# Swapping residues in a nanobody against a DUF7662 domain

The target was a DUF7662 domain-containing protein from Bacillaceae: MPKISVYLPLSHYLEQQVSAGKSLVKLSFNEIENLIKGELPPTARNNRNWWANSYNEKSRQCSAWLDYNWIKEDVKLKEEYVVFRYKT

The starting nanobody, numbered sequentially like the target, was: QVQLQESGGGLVQAGGSLRLSCAASGTLRNILFRGWYRQAPGKEREFVATINRVDGTAYADSVKGRFTISRDNAKNTVYLQMNSLKPEDTAVYYCAVDKAVGDDSDEIIEYWGQGTQVTVSS

Predicted complex (target, then binder):
Amino acid sequence: MPKISVYLPLSHYLEQQVSAGKSLVKLSFNEIENLIKGELPPTARNNRNWWANSYNEKSRQCSAWLDYNWIKEDVKLKEEYVVFRYKT
Amino acid sequence: QVQLQESGGGLVQAGGSLRLSCAASGTLRNILFRGWYRQAPGKEREFVATINRVDGTAYADSVKGRFTISRDNAKNTVYLQMNSLKPEDTAVYYCAVDKAVGDDSDEIIEYWGQGTQVTVSS
Repeated sequence: MPKISVYLPLSHYLEQQVSAGKSLVKLSFNEIENLIKGELPPTARNNRNWWANSYNEKSRQCSAWLDYNWIKEDVKLKEEYVVFRYKT
Repeated sequence: QVQLQESGGGLVQAGGSLRLSCAASGTLRNILFRGWYRQAPGKEREFVATINRVDGTAYADSVKGRFTISRDNAKNTVYLQMNSLKPEDTAVYYCAVDKAVGDDSDEIIEYWGQGTQVTVSS
């Protein structure tokens, strides 16, 4: 088995949403933690750059949405939610 | 910057086949291949086919079963195999990519090729 990302359950959730005809998804940080069955790191809760639509060597979490043609459209750290949009 | 070069268009009889290629060059960090779009004269540009990084594909209903999108990551090239072509497929075909700007930006820049003409005669 290839190594599995902690964030793969978020990817599967987003796949399910597009299959259900949804192209815009709002998720609270707590909902994401429930999906991944774990905690988001402090940087996800405190630094909007953690959610950037950008591959780099330091963070690969964006593969959870970018690899599936979703982009992060917005993140609200104080309100603790993120918005994803399906890109076609 | 990113450059996209489409090729493979041309004139073909109805029922025939063409294979389009879209090669990307330039600064390709943070590039997302979106796939193919088309625009017929007097109409709005429309989605044709997309492929994601895990090889998931989606197609417009009008081309499903006839067109196949694929990717060669080593060549930074996306292909559109078009079979059972109909006069209604006549259009300029464009490939497109998105590029995320910087490490901290929500901004996405779209890059489009110049297009390749596909003409299907009856």

All structures and binding effects described here were predicted by computer, not measured at the bench.

## 1. N52H

Applied to the starting design, N52H strongly disfavored predicted binding. The binder's Asn52, in CDR2, had rested against target Tyr68 and Asn69. With histidine, no reliable binding arrangement emerged, perhaps because the ring was too bulky there.

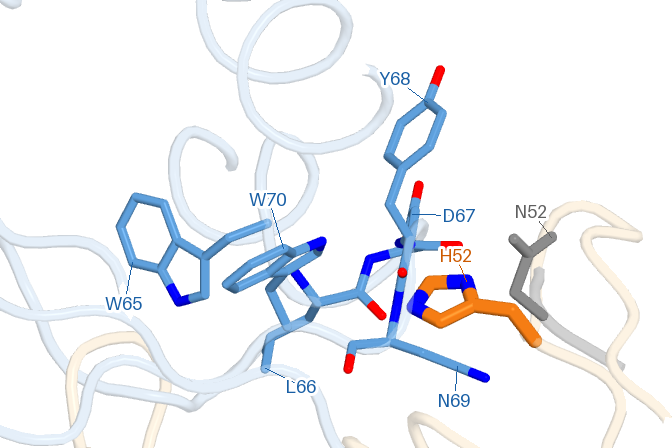
N52H overlaid on the parent's pose near target Leu66 to Asn69, with the old side chain gray, the new one orange and target residues blue. Throughout, dashed lines are the polar contacts of just the one model drawn; the text counts only contacts that most of the models share.

## 2. V101P

Modelled engagement of the target by the V101P variant intensified. Val101, in CDR3, had no lasting contact, whereas proline lay against target Ser54, and its backbone hydrogen-bonded to Ser54 and Tyr55. Binder Ala100 also reached target Tyr55, although binder Asp106 lost its salt bridge to target Arg48. Proline may have stiffened the loop in a useful shape. This variant became the parent.

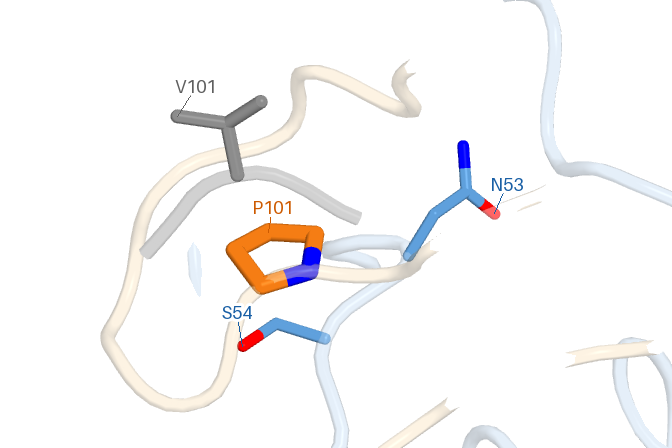
V101P beside target Asn53 and Ser54, with the old binder overlaid on the new pose.

## 3. N30G

N30G sharply impaired predicted binding. Asn30, in CDR1, had leaned on target Tyr55, and the glycine variant could not be placed with confidence. Removing the side chain may have both cost that contact and loosened the loop.

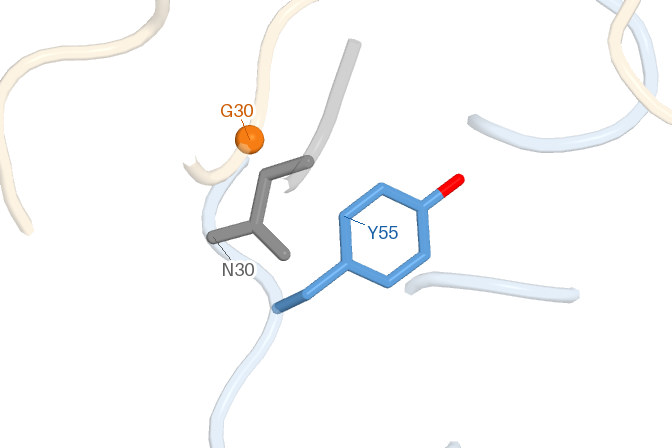
N30G beside target Tyr55.

## 4. A58P

With A58P in place, computed binding fell steeply. Ala58, in CDR2, had only grazed target Tyr86. Proline kept no stable contact, and the binder sat differently. Since so little contact was lost, proline's constraint on the backbone seemed the likelier cause.

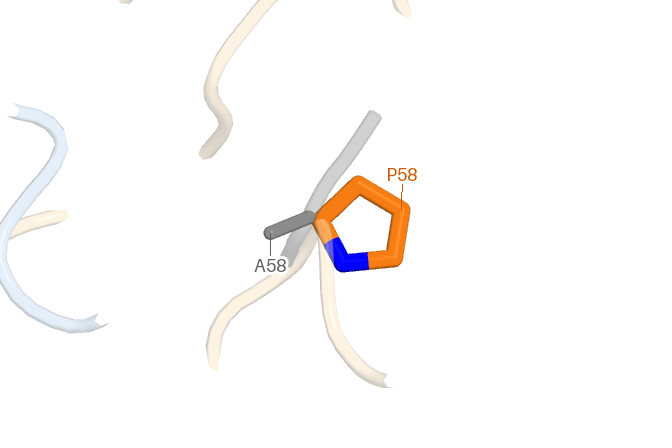
A58P with the old binder overlaid on the new pose and no target residue near enough to draw.

## 5. L32F

With L32F, affinity for the target was expected to decrease greatly. Leu32, in CDR1, had nestled against target Tyr55 and Leu66. Phenylalanine left the pose uncertain, suggesting that this hydrophobic patch suited leucine's shape better than a broad, rigid ring.

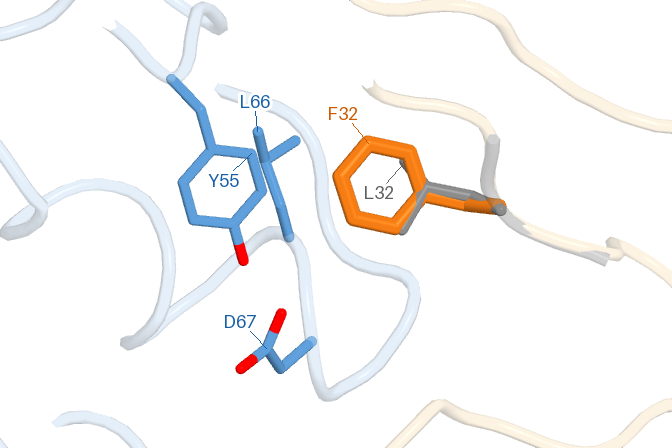
L32F near target Tyr55, Leu66 and Asp67.

## 6. D104S

In mutant D104S, predicted target binding was greatly diminished. Asp104, in CDR3, had brushed target Asn49, Ala52, Ser54 and Asn56, while serine skimmed only the first two. Binder Pro101 also stopped resting on target Ser54. These small changes did not fully explain the drop, though aspartate may have supported the loop's shape.

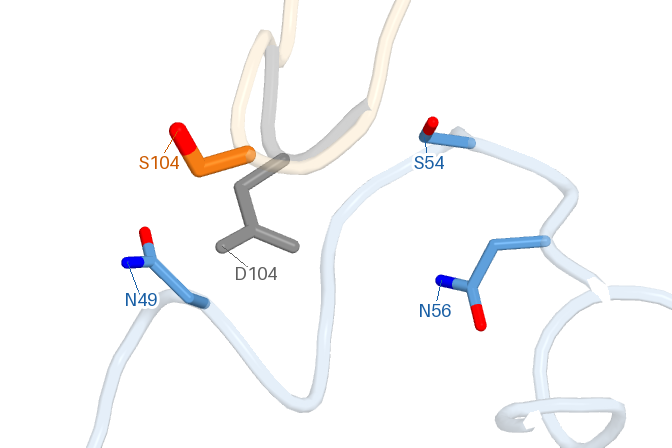
D104S near target Asn49, Ser54 and Asn56.

## 7. L32R+S105E

Applied to the parent, L32R+S105E heavily disfavored modelled binding. Arg32 lay against target Tyr55 and hydrogen-bonded to it, but gave up leucine's hydrophobic contact with target Leu66. In CDR3, Glu105 was as peripheral as serine had been. Binder Arg53 and Pro101 also lost contacts with target Tyr55 and Ser54, respectively. Neither swap could be blamed alone.

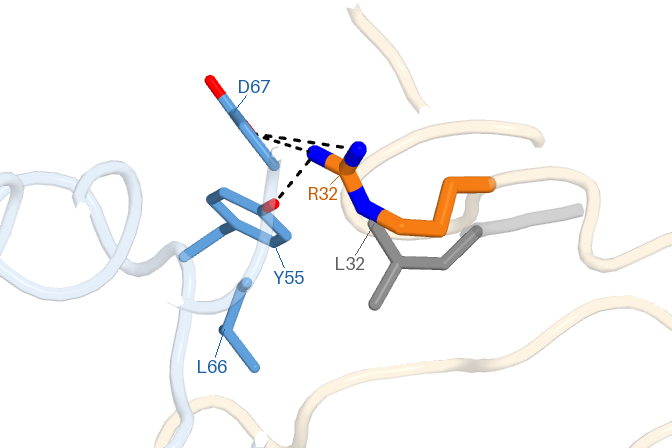
L32R near target Tyr55, Leu66 and Asp67.

## 8. R34M+A58V

Predicted engagement by the R34M+A58V variant strengthened. Arg34, in CDR1, had hydrogen-bonded to the backbone of target Thr88 but held its positive charge beside target Lys87. Methionine made no persistent contact, while Val58 reached target Asn69.

The pose shifted, bringing binder Phe33 against target Leu66 and Asn69, while binder Thr50 lost its hydrogen bond to Asn69. Relieved repulsion, better packing or both may have helped. The pair was carried forward together.

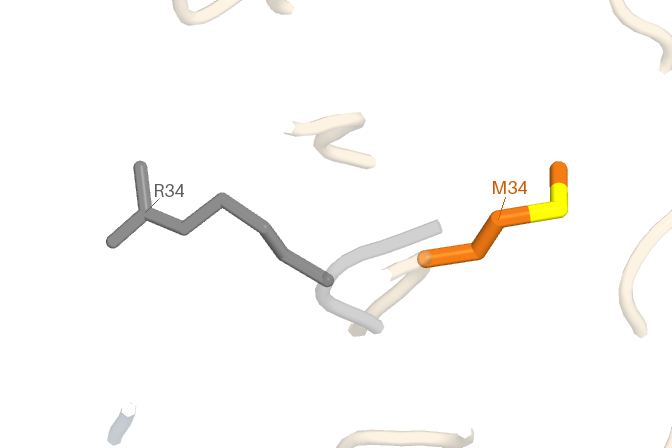
R34M with the old binder overlaid on the new pose and no target residue within drawing range.

## 9. D103Y

D103Y hardly moved computed binding. Asp103, in CDR3, had lightly touched target Asn49 and Ala52, and tyrosine only brushed Asn49. The position probably lay too far out for its chemistry to matter much, and the parent was kept.

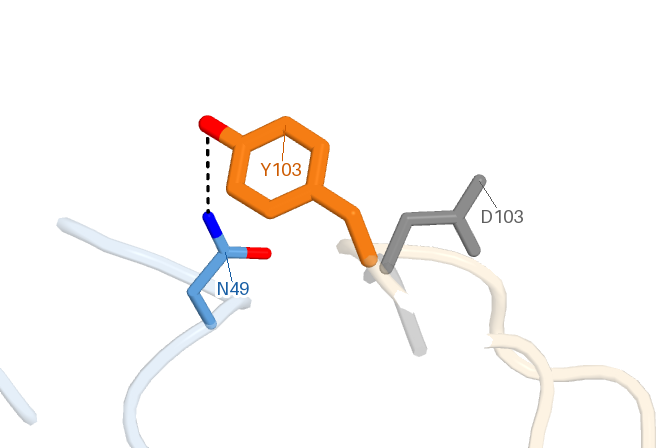
D103Y beside target Asn49.

## 10. F33W+G56T

With F33W+G56T in place, predicted binding plunged. Phe33, in CDR1, had sat among target Leu66, Asn69, Ile71 and Lys87. Tryptophan kept these neighbors, reached target Trp70 and hydrogen-bonded to Asn69. In CDR2, Thr56 bonded to the backbone of target Asp67, where glycine had merely skimmed Asn69. Binder Asn52, however, traded its hydrogen bond to target Asn69 for one to the Leu66 backbone. Either swap could have strained the fit despite the added contacts.

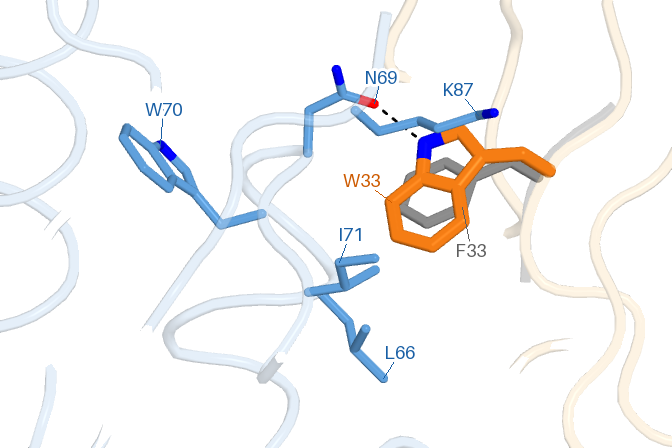
F33W among target Leu66, Asn69, Trp70, Ile71 and Lys87.

## 11. V58Y

With V58Y, affinity was expected to decrease. Tyrosine kept valine's contact with target Asn69, added Tyr68 and hydrogen-bonded to the Asp67 backbone. Meanwhile, binder Asn52 lost its bond to target Asn69, and framework Tyr37 lost its bond to the backbone of target Thr88. The larger side chain may have gained its contacts at their expense.

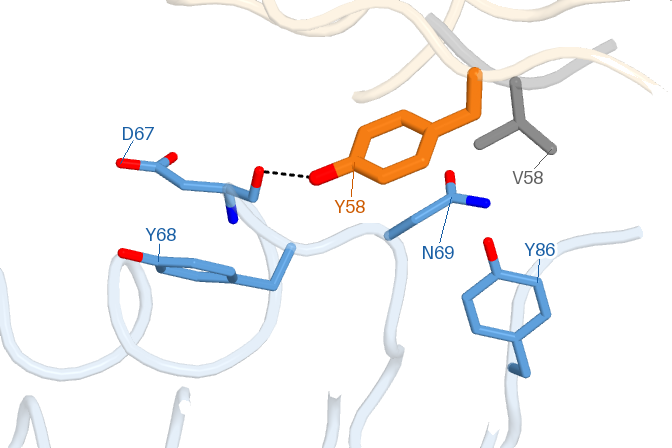
V58Y near target Asp67, Tyr68, Asn69 and Tyr86.

## 12. F33Y+V58I

In mutant F33Y+V58I, modelled binding was much diminished. Tyr33 hydrogen-bonded to the backbones of target Leu66 and Trp70 but no longer nestled against Leu66 as phenylalanine had. Ile58 kept valine's contact with target Asn69 and also met Tyr86. Burying a hydroxyl may have been costly, but the contacts offered no clear explanation, and neither swap was tested alone.

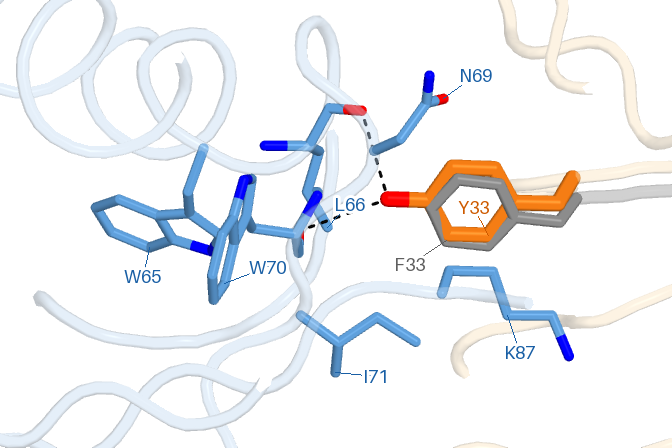
F33Y among target Leu66, Asn69, Trp70, Ile71 and Lys87.

## 13. R53F+D106H

Applied to the parent, R53F+D106H strongly disfavored predicted binding. Arg53, in CDR2, had lain against target Tyr55. Asp106, in CDR3, had formed salt bridges with target Arg48 and Lys72, despite the nearby negative charge of target Asp74. The variant had no dependable pose. Losing the acid was a plausible cause, but so was replacing the flexible arginine.

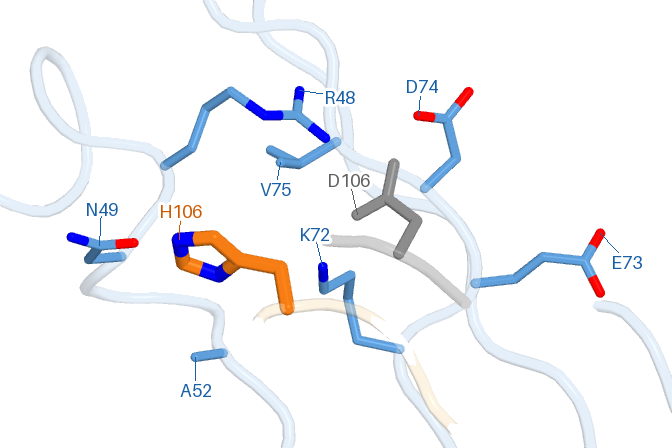
D106H overlaid on the parent's pose near target Arg48, Lys72 and Asp74.

## 14. E110K

Computed engagement by the E110K variant intensified. Glu110, in CDR3, had only faintly contacted target Lys87, and lysine put a like charge near it. Binder Ala100 gained contact with target Ser54, while binder Asp98 lost its packing against target Lys87 but retained a salt bridge. The contacts did not explain the gain, since the new charge would ordinarily be repelled. This variant became the parent.

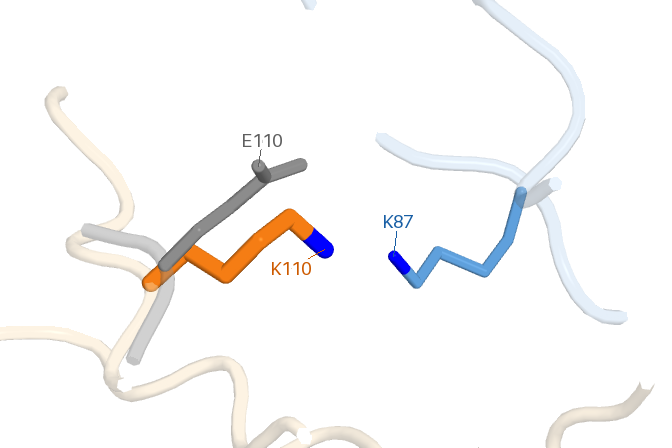
E110K beside target Lys87.

## 15. N52Q

N52Q severely impaired predicted binding. Binder Asn52 had hydrogen-bonded to target Asn69 and the Asp67 backbone. Glutamine offered the same amide one carbon farther out, yet yielded no trustworthy pose. Together with step 1, this suggested a site with little room beyond asparagine.

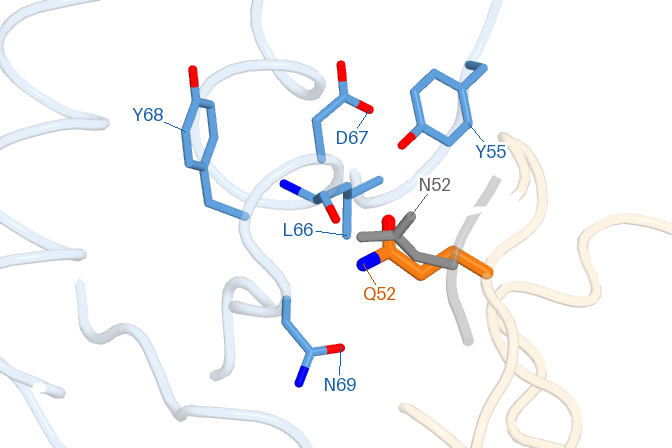
N52Q near target Leu66, Asp67, Tyr68 and Asn69.

## 16. F33L

With F33L in place, modelled binding fell sharply. Leucine stayed against target Lys87 and reached Thr88, but lost phenylalanine's contacts with Leu66, Asn69 and Ile71. Binder Val58 also left target Asn69 and Tyr86, and binder Tyr37 lost its hydrogen bond to target Lys87. The smaller side chain apparently could not span the site.

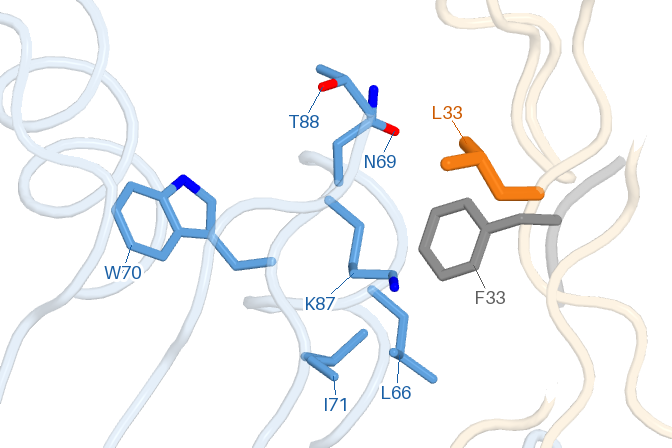
F33L near target Leu66, Asn69, Ile71, Lys87 and Thr88.

## The resulting design

The best design came from step 14 and carried R34M+A58V+V101P+E110K. It had a confidently modelled interface and was predicted to bind far better than the start.

Its sequence was: QVQLQESGGGLVQAGGSLRLSCAASGTLRNILFMGWYRQAPGKEREFVATINRVDGTVYADSVKGRFTISRDNAKNTVYLQMNSLKPEDTAVYYCAVDKAPGDDSDEIIKYWGQGTQVTVSS

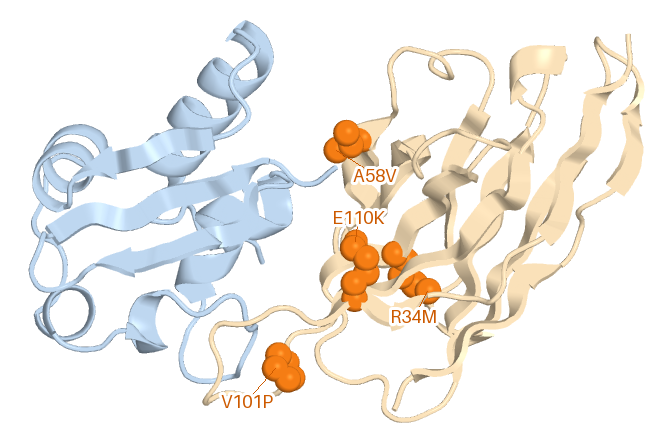
The final complex, with the target pale blue, the binder pale orange and side chains differing from the start as orange spheres.

## What this target wants

The predictions favored a closely fitted hydrophobic pair in CDR1: Leu32 against target Asn53, Tyr55 and Leu66, and Phe33 against target Leu66, Asn69, Ile71 and Lys87. In CDR2, they favored the short amide of Asn52 for bonding to target Asp67 and Asn69, with a compact Val58 beside target Asn69 and Tyr86.

The favored design also placed acids opposite the target's positive charges, Asp106 at Arg48 and Lys72, and Asp98 at Lys87. Its framework Tyr37 and Phe47 met target Thr88, and its Arg53 rested on target Tyr55. Binder Pro101 and Lys110 were favored despite lacking an obvious attractive contact in the final model, and Met34 only in company with Val58.

The predictions argued against enlarging binder residues 32 or 52, shrinking 30, 33 or 104, and putting proline or tyrosine at 58. Extra hydrogen bonds were a poor guide, especially when they displaced the one between binder Asn52 and target Asn69.